Designing an antibody Fv against an Amycolatopsis STAS domain protein

Target, a STAS domain-containing protein from unclassified Amycolatopsis: MPSHENASAGSSADDSLVVARRHIDGVTVLTVTGEVDLLTVADFTAALGSVPPGPLALDLTGVTFLDSSGINAILRASGKVEAAGDRLLVIADIADETDTVGRPLRLSGADELLTFAPSVTAALARLR

Starting Fv, numbered sequentially along each chain: VH: EVKLHQSGAELVNPGASVKISCKAPGYDFGDSFIEWVKQRPGHGLEWIGEIITLLDKSNYNEKFKDKATFTADTSSNTAYMQLSSLTSDDSAVYYCAKEAFAYWGQGTTVTVSS VL: DIELTQSPSSMYASLGERVTITCKASQDISRFLNWFQQKPGKSPKTLIYHASKLLDGVPSRFSGSGSGQDYSLIISSLEFEDMGIYYCLQSFDYPFTFGGGTKLELK

Structure prediction before any mutation:
């Protein structure tokens, strides 16, 4: 039966955050899946902190929830990468007014400080 | 655990201004979203607005845009709210909050004398 | 503005009783909803964020559920220390708004 009582389907799934790292042509690609919120932001921040120096593509297309704690972590990471003379590109659909990631970024105004790409492929083309 | 410390109670005259501070000692300005909230007996809770320090941007509730001004001092990890042109309607407890409203300050009581 | 309607506005309950407090939003708020408790003379203490996630240090007798427009706070077995006023808050869209509160008193 589909969820019919609005019960939290996965206290463990709701707490899950998976960050996969790849290195492609001198660019680090982080792919983030799950919820970025107060419970997971420490793990998210640790993953961002483990990135070696250089350009960063942050793929948020698998993120299902983003709050101000997650936005703060993204902004700090962007500032750190740019202070080192590198670039950070965020993969998210900033144009979709209902996008789970693009909407909170646009609502807060964080999108004004960030640079976006529609895909990992597009980000890699711009960061090489 | 995370504690927000606000400046102390204020007793002020109508027409004056007051500046309330909100500080999270023990680490740098890691959370750039600081929220401000007004609580009056019988009027519930009202969101005044927020300052996003990493963006140097404030978003105000329209009701308070001519009443409140937010600033921040990153060297001291302190956010401020100034309330201007005070009237008796401004007598309230004012809170700061951070981390998506997960953590709240202890409150600052402002009393505007008649 | 998004209106949050809490029910009930006040209630009496006995120790050990299961208590349910509801918050209905005037539109879909996509689980951008917090629950917090305010005890007499104290500052707010957030219990639940993101509709269902407990903050560290919050007793496991508290839980939250809901989606879309309909949200609930549940206390599985009421204790003396649970007296106070409970509020919901949405952070989906500006201006952020609060429910009117639910005053919980022991019988």
């Amino acid at each position: 039966m589909p969820s019919h009582e609005n019960a939290s389907a996965g206290s463990s799934a709701d707490d899950s955050l998976v960050v996969a790292r790849r290195h492609i042509d001198g660019v680090t690609v982080l792919t983030v899946t799950g919820e970025v919120d107060l419970l997971t932001v420490a793990d998210f921040t640790a993953a961002l902190g483990s990135v070696p120096p250089g350009p960063l593509a942050l793929d948020l297309t698998g993120v299902t929830f983003l709050d101000s704690s997650g936005i703060n972590a993204i902004l700090r990471a962007s500032g750190k990468v740019e202070a080192a003379g590198d670039r950070l590109l965020v993969i998210a659909d900033i144009a979709d007014e209902t996008d789970t990631v693009g909407r909170p970024l646009r609502l807060s105004g964080a999108d004004e400080l960030l640079t976006f790409a529609p895909s990992v492929t597009a980000a890699l083309a711009r960061l090489r | 655990e995370v504690k927000l410390h606000q400046s102390g109670a204020e007793l002020v005259n109508p027409g004056a201004s007051v500046k309330i501070s909100c500080k999270a000692p023990g680490y740098d300005f890691g959370d750039s979203f600081i929220e401000w909230v007004k609580q009056r007996p019988g009027h519930g809770l009202e969101w005044i607005g927020e300052i996003i320090t990493l963006l140097d941007k404030s978003n105000y509730n329209e009701k308070f845009k001519d009443k409140a001004t937010f600033t921040a001092d990153t060297s001291s990890n302190t956010a401020y709210m100034q309330l201007s042109s005070l009237t008796s309607d401004d007598s309230a407890v004012y809170y700061c909050a951070k981390e998506a409203f997960a953590y709240w300050g202890q409150g600052t009581t402002v009393t505007v004398s008649s | 503005d998004i209106e949050l309607t809490q029910s009930p506005s006040s209630m009496y309950a006995s120790l050990g009783e299961r208590v349910t407090i509801t918050c209905k939003a005037s539109q879909d708020i996509s689980r951008f909803l917090n629950w917090f408790q305010q005890k007499p003379g104290k500052s707010p203490k957030t219990l639940i964020y993101h509709a269902s996630k407990l903050l560290d240090g919050v007793p496991s007798r508290f839980s939250g559920s809901g989606s879309g427009q309909d949200y609930s706070l549940i206390i599985s077995s009421l204790e003396f220390e649970d007296m106070g006023i409970y509020y919901c808050l949405q952070s989906f869209d500006y201006p952020f708004t609060f429910g009117g509160g639910t005053k919980l008193e022991l019988k």

All structures and binding outcomes here are computed predictions, not laboratory measurements.

1. Problem: How does heavy-chain L55E (CDR-H2) + light-chain F92M (CDR-L3) compare with the starting baseline? Solution: Predicted binding is far weaker. L55 nestles against target L75, G109, A110 and L113, and F92 against target R103, but the variant cannot be placed reliably. A charge on that nonpolar patch is plausibly costly, though either swap could be responsible.

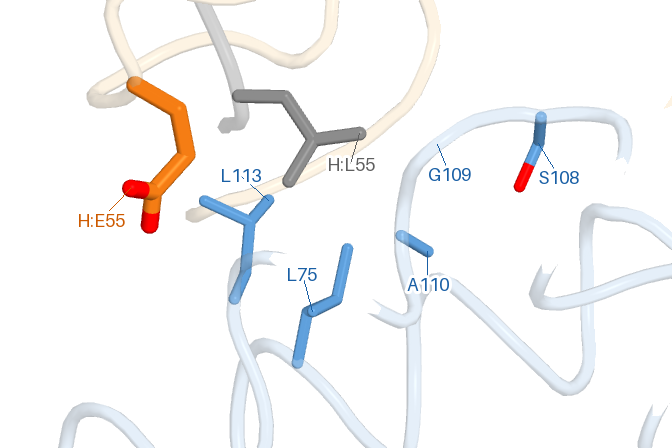
Heavy-chain L55E with target L75, G109, A110 and L113; in close-ups, old side chains are gray, new ones orange and target residues blue. Each close-up shows one of several predicted models, with close polar atoms joined by dashes; the text goes by what most predictions agree on, which may be fewer bonds.

2. Problem: What follows from heavy-chain F33L + K57L, in CDR-H1 and CDR-H2? Solution: The calculation strongly disfavors the pair, and no dependable binding arrangement emerges. F33 lies against target S68, I71 and S108, whereas K57 only grazes the target. Losing the broad ring is the likelier cause, but remains an inference.

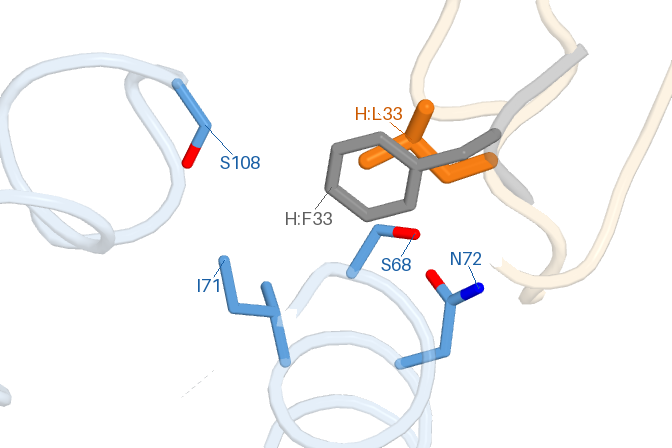
Heavy-chain F33L with target S68, I71, N72 and S108.

3. Problem: What does light-chain K53D do in CDR-L2? Solution: It is expected to reduce affinity sharply. K53 forms salt bridges with target E35 and D37, while aspartate puts a negative charge near both and near target D15. Attraction apparently becomes repulsion. The bridge from heavy-chain D28 to target R76 also disappears.

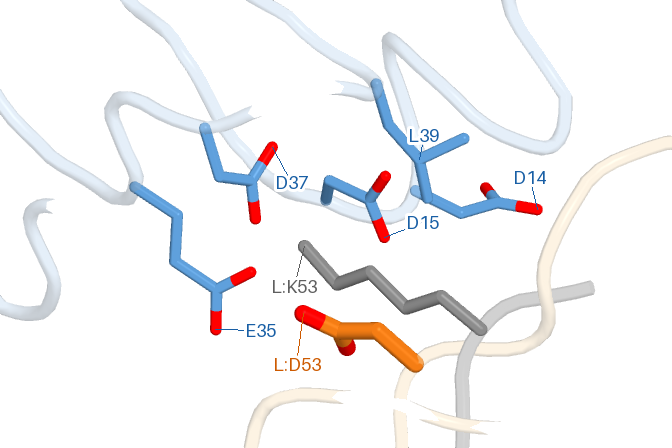
Light-chain K53D with target D15, E35, D37 and L39.

4. Problem: How does heavy-chain Y103F fare in CDR-H3? Solution: It scores about level with the baseline and is not kept. Either ring merely brushes target L38, so the tyrosine hydroxyl seems to contribute little.

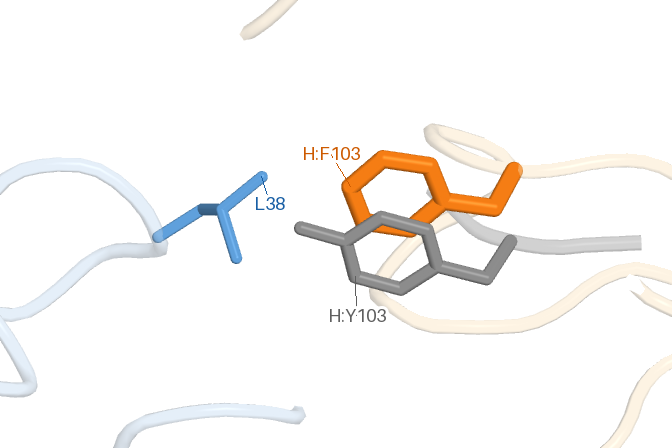
Heavy-chain Y103F with target L38.

5. Problem: What is the effect of heavy-chain L55Y + light-chain F92S? Solution: Predicted binding is weaker. Tyrosine still meets target L75 and L113 but loses G109 and A110, and neighboring heavy-chain I52 and L54 lose packing, suggesting a poorer fit for the bulky ring. Serine keeps the backbone hydrogen bond to target R103 without the side-chain packing. New contacts with target S108 evidently do not compensate.

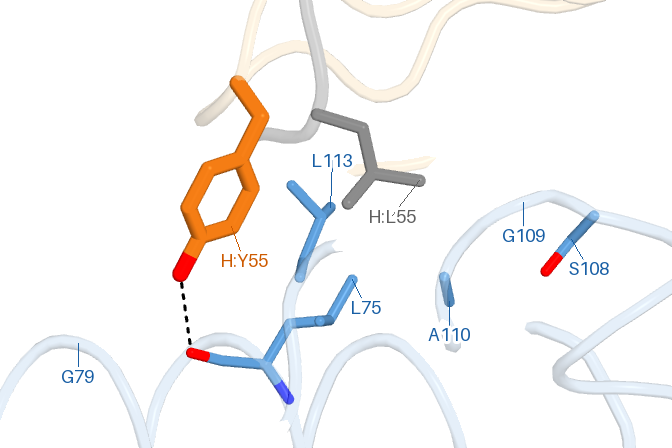
Heavy-chain L55Y with target L75, G109, A110 and L113.

6. Problem: What happens with heavy-chain G30W + D31I in CDR-H1? Solution: The variant scores below the baseline. Both original residues only skim the target. Isoleucine adds packing on target N72 and R76 and a backbone hydrogen bond to N72, but tryptophan finds no stable partner. The bridge from heavy-chain D28 to target R76 is lost, perhaps because the loop shifts.

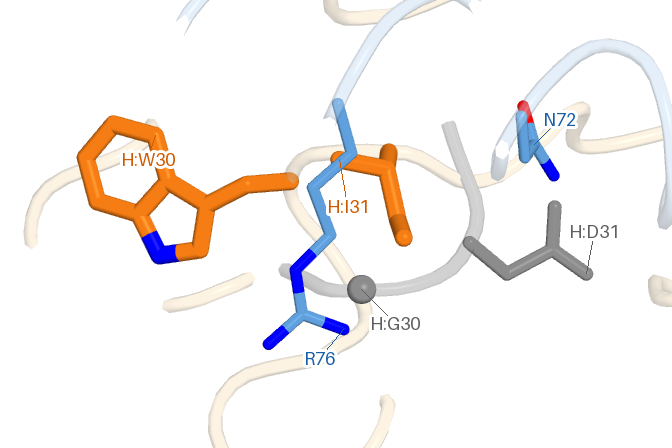
Heavy-chain G30W + D31I with target N72 and R76.

7. Problem: How does heavy-chain F29D (CDR-H1) + light-chain F32I (CDR-L1) compare? Solution: It is favored by the calculation and becomes the baseline. F29 has no lasting target contact, while aspartate just reaches target R76, whose positive charge may suit it. Target R76 loses its bridge to heavy-chain D28 but gains contacts with heavy-chain G30 and L54, hinting that the loops resettle. Light-chain I32 rests on target F65, as phenylalanine does.

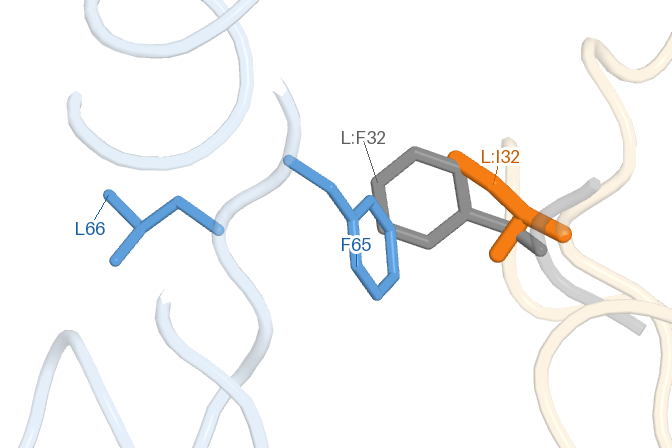
Light-chain F32I with target F65 and L66.

8. Problem: What comes of light-chain I32F, which restores the original residue? Solution: Predicted binding is stronger, making this the baseline. Isoleucine covers only target F65, whereas the wider ring also reaches target L66 and D67. Light-chain H50 regains target E35 and hydrogen-bonds to target D37. Only heavy-chain F29D now differs from the start, so that swap accounts for the previous predicted gain.

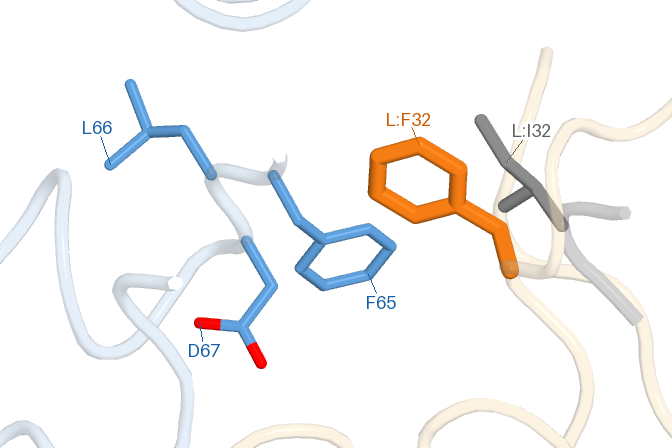
Light-chain I32F with target F65, L66 and D67.

9. Problem: What results from heavy-chain G30E + light-chain F92D? Solution: The pair is inferior by the score. E30 keeps glycine's backbone hydrogen bond to target N72 and adds contacts with target R76. D92 trades ring packing on target R103 for a salt bridge. These contacts do not explain the decline, though losing the ring or glycine's flexibility might.

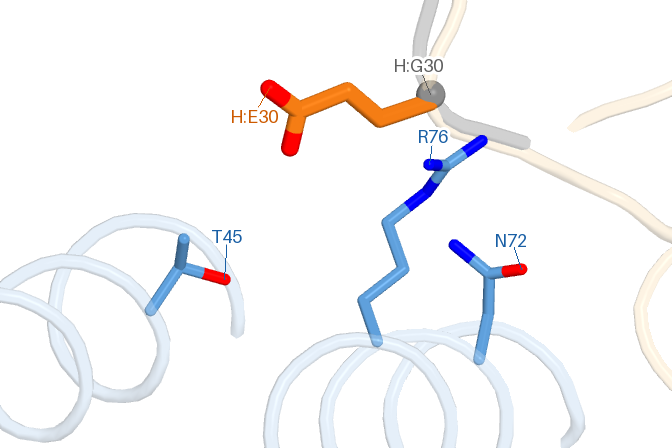
Heavy-chain G30E with target N72 and R76.

10. Problem: How does light-chain L55M + D93F, in CDR-L2 and CDR-L3, fare? Solution: It scores far below the baseline. Methionine presses on target L38, which leucine hardly reaches. Phenylalanine replaces a salt bridge to target R103 with packing, and light-chain F32 leaves target D67 while meeting target T100 and P104. The lost charge pair or this shift may outweigh the added packing.

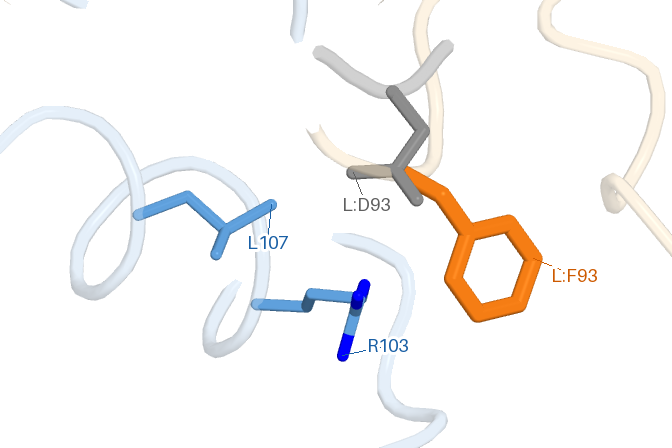
Light-chain D93F with target R103 and L107.

11. Problem: What does heavy-chain I34T + E99L, in CDR-H1 and CDR-H3, do? Solution: It is expected to enhance affinity, and both swaps enter the baseline. Glutamate only grazes target L38 at this stage, while leucine settles against it, a natural nonpolar match. Neither I34 nor T34 holds a target contact. E99L offers the more visible explanation, but the swaps are not tested apart.

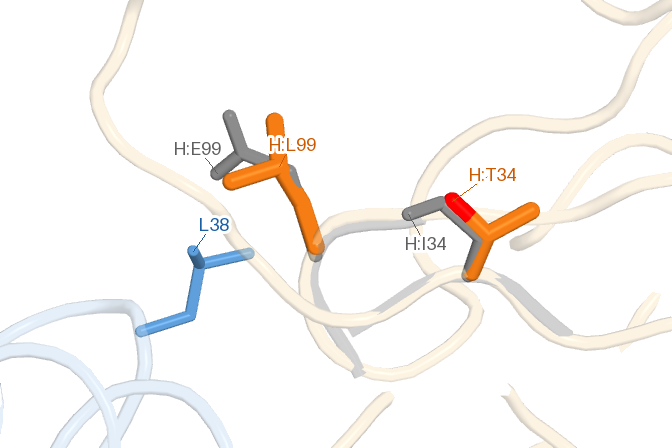
Heavy-chain I34T + E99L with target L38.

12. Problem: What follows from heavy-chain L54H (CDR-H2) + light-chain D93E? Solution: Predicted binding is much weaker. L54 spans target L75 and R76, but the more polar histidine retains only L75, and heavy-chain K57 slips off target G109. D93 in the current baseline merely brushes target L107, while glutamate forms a salt bridge with target R103. Poorer CDR-H2 packing may outweigh that bridge.

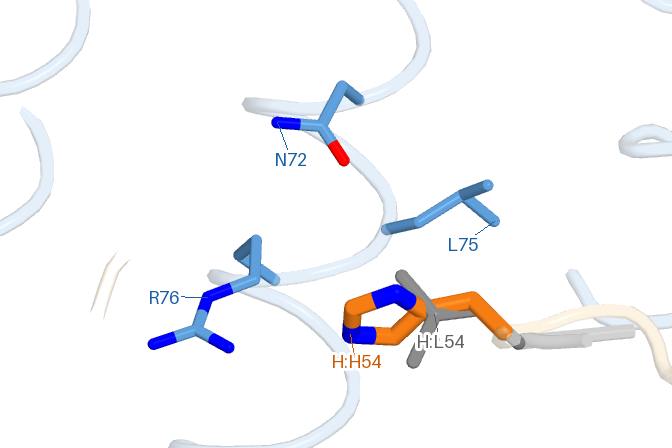
Heavy-chain L54H with target N72, L75 and R76.

13. Problem: How does heavy-chain N59D (CDR-H2) + light-chain Y94N (CDR-L3) compare? Solution: The calculation heavily disfavors it. N59 hydrogen-bonds to the backbone of target S108, and Y94 leans on target L107. Both replacements make only glancing contact, plausibly because aspartate lacks the amide donor and asparagine the large ring. Heavy-chain K57 gains a hydrogen bond to target S108 but leaves G109.

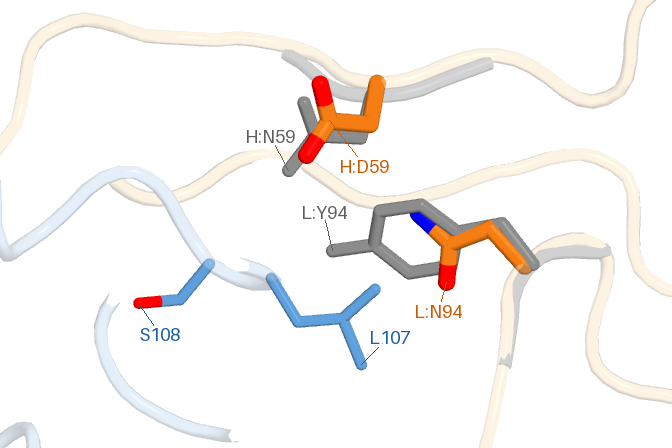
Heavy-chain N59D + light-chain Y94N with target L107 and S108, the old binder laid onto the new pose.

14. Problem: What is the effect of heavy-chain L54P + light-chain F92Y? Solution: The pair is markedly inferior by the score. Proline gives up leucine's packing on target L75 and R76, and heavy-chain L99 loses target L38. Tyrosine preserves both kinds of contact with target R103, so suspicion falls on the short, rigid proline.

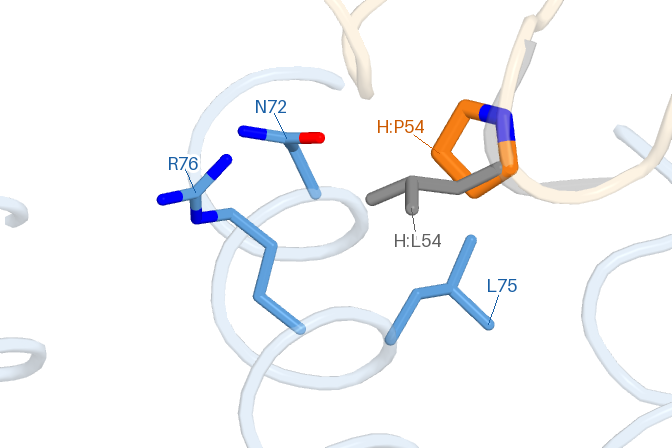
Heavy-chain L54P with target N72, L75 and R76.

15. Problem: What happens with heavy-chain F33L + light-chain D93Y? Solution: Predicted binding is far weaker, and the variant's placement is uncertain. F33 now covers target S68, I71 and N72, while D93 hardly meets the target. This repeats the earlier F33L result with a different partner swap, strengthening the case for the ring without isolating it.

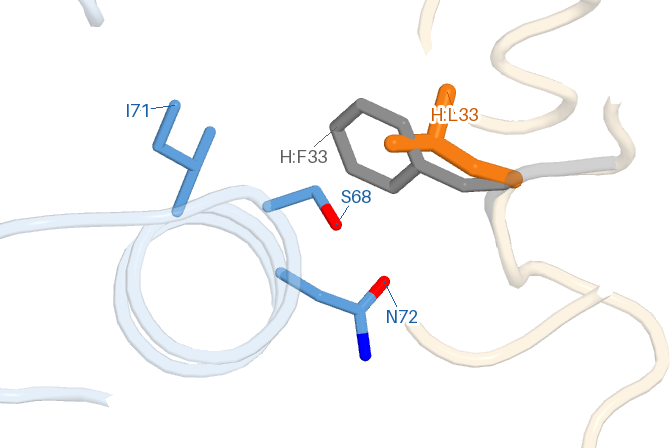
Heavy-chain F33L with target S68, I71 and N72, the variant laid onto the earlier design's pose.

16. Problem: What comes of heavy-chain S32Y + F33Q in CDR-H1? Solution: It is expected to reduce affinity greatly. S32 hydrogen-bonds to target N72 through both backbone and side chain, whereas tyrosine keeps no stable contact. Glutamine only skims the helix that F33 covers, and heavy-chain G30 also loses its bond to target N72. The loop probably needs the small polar residue, the ring, or both.

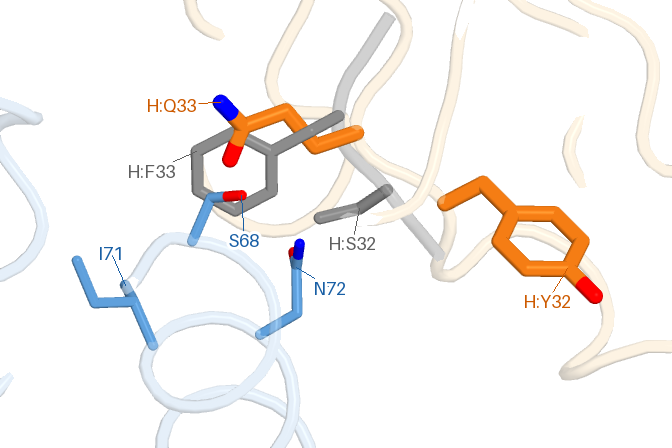
Heavy-chain S32Y + F33Q with target S68, I71 and N72.

The best design is variant 11, carrying heavy-chain F29D + I34T + E99L and the original light chain. It scores far above the start, with a confidently modelled interface.

Final Fv: VH: EVKLHQSGAELVNPGASVKISCKAPGYDDGDSFTEWVKQRPGHGLEWIGEIITLLDKSNYNEKFKDKATFTADTSSNTAYMQLSSLTSDDSAVYYCAKLAFAYWGQGTTVTVSS VL: DIELTQSPSSMYASLGERVTITCKASQDISRFLNWFQQKPGKSPKTLIYHASKLLDGVPSRFSGSGSGQDYSLIISSLEFEDMGIYYCLQSFDYPFTFGGGTKLELK

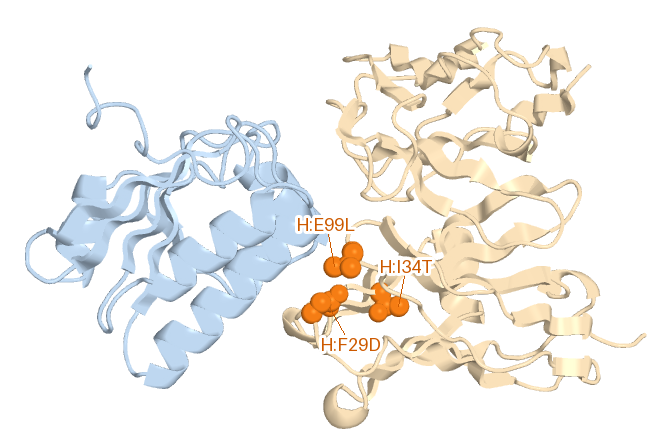
The final complex, with the target pale blue, the binder pale orange and side chains that differ from the start as orange spheres.

The predictions favor a binder that covers the target's helical face with well-fitting nonpolar side chains. That means heavy-chain F33 on target S68, I71 and N72, and heavy-chain L54 and L55 around target L75 and L113. Heavy-chain G30 and S32 supply hydrogen bonds to target N72, and heavy-chain N59 supplies one to the backbone of target S108. Aspartate is preferred to phenylalanine at heavy-chain 29, near target R76.

On the target's loops, the predictions favor positive light-chain K53 facing E35 and D37, aromatic light-chain F32 over F65, and probably heavy-chain L99 against L38. Light-chain rings at 92 and 94 appear to suit target R103 and L107.

The clearest thing to avoid is a negative charge at light-chain 53. Replacing heavy-chain F33, L54 or L55 is also disfavored, though that evidence comes only from paired swaps. Both variants that gain a salt bridge to target R103 score below their baselines, so a new charge pair there is no assurance of stronger predicted binding.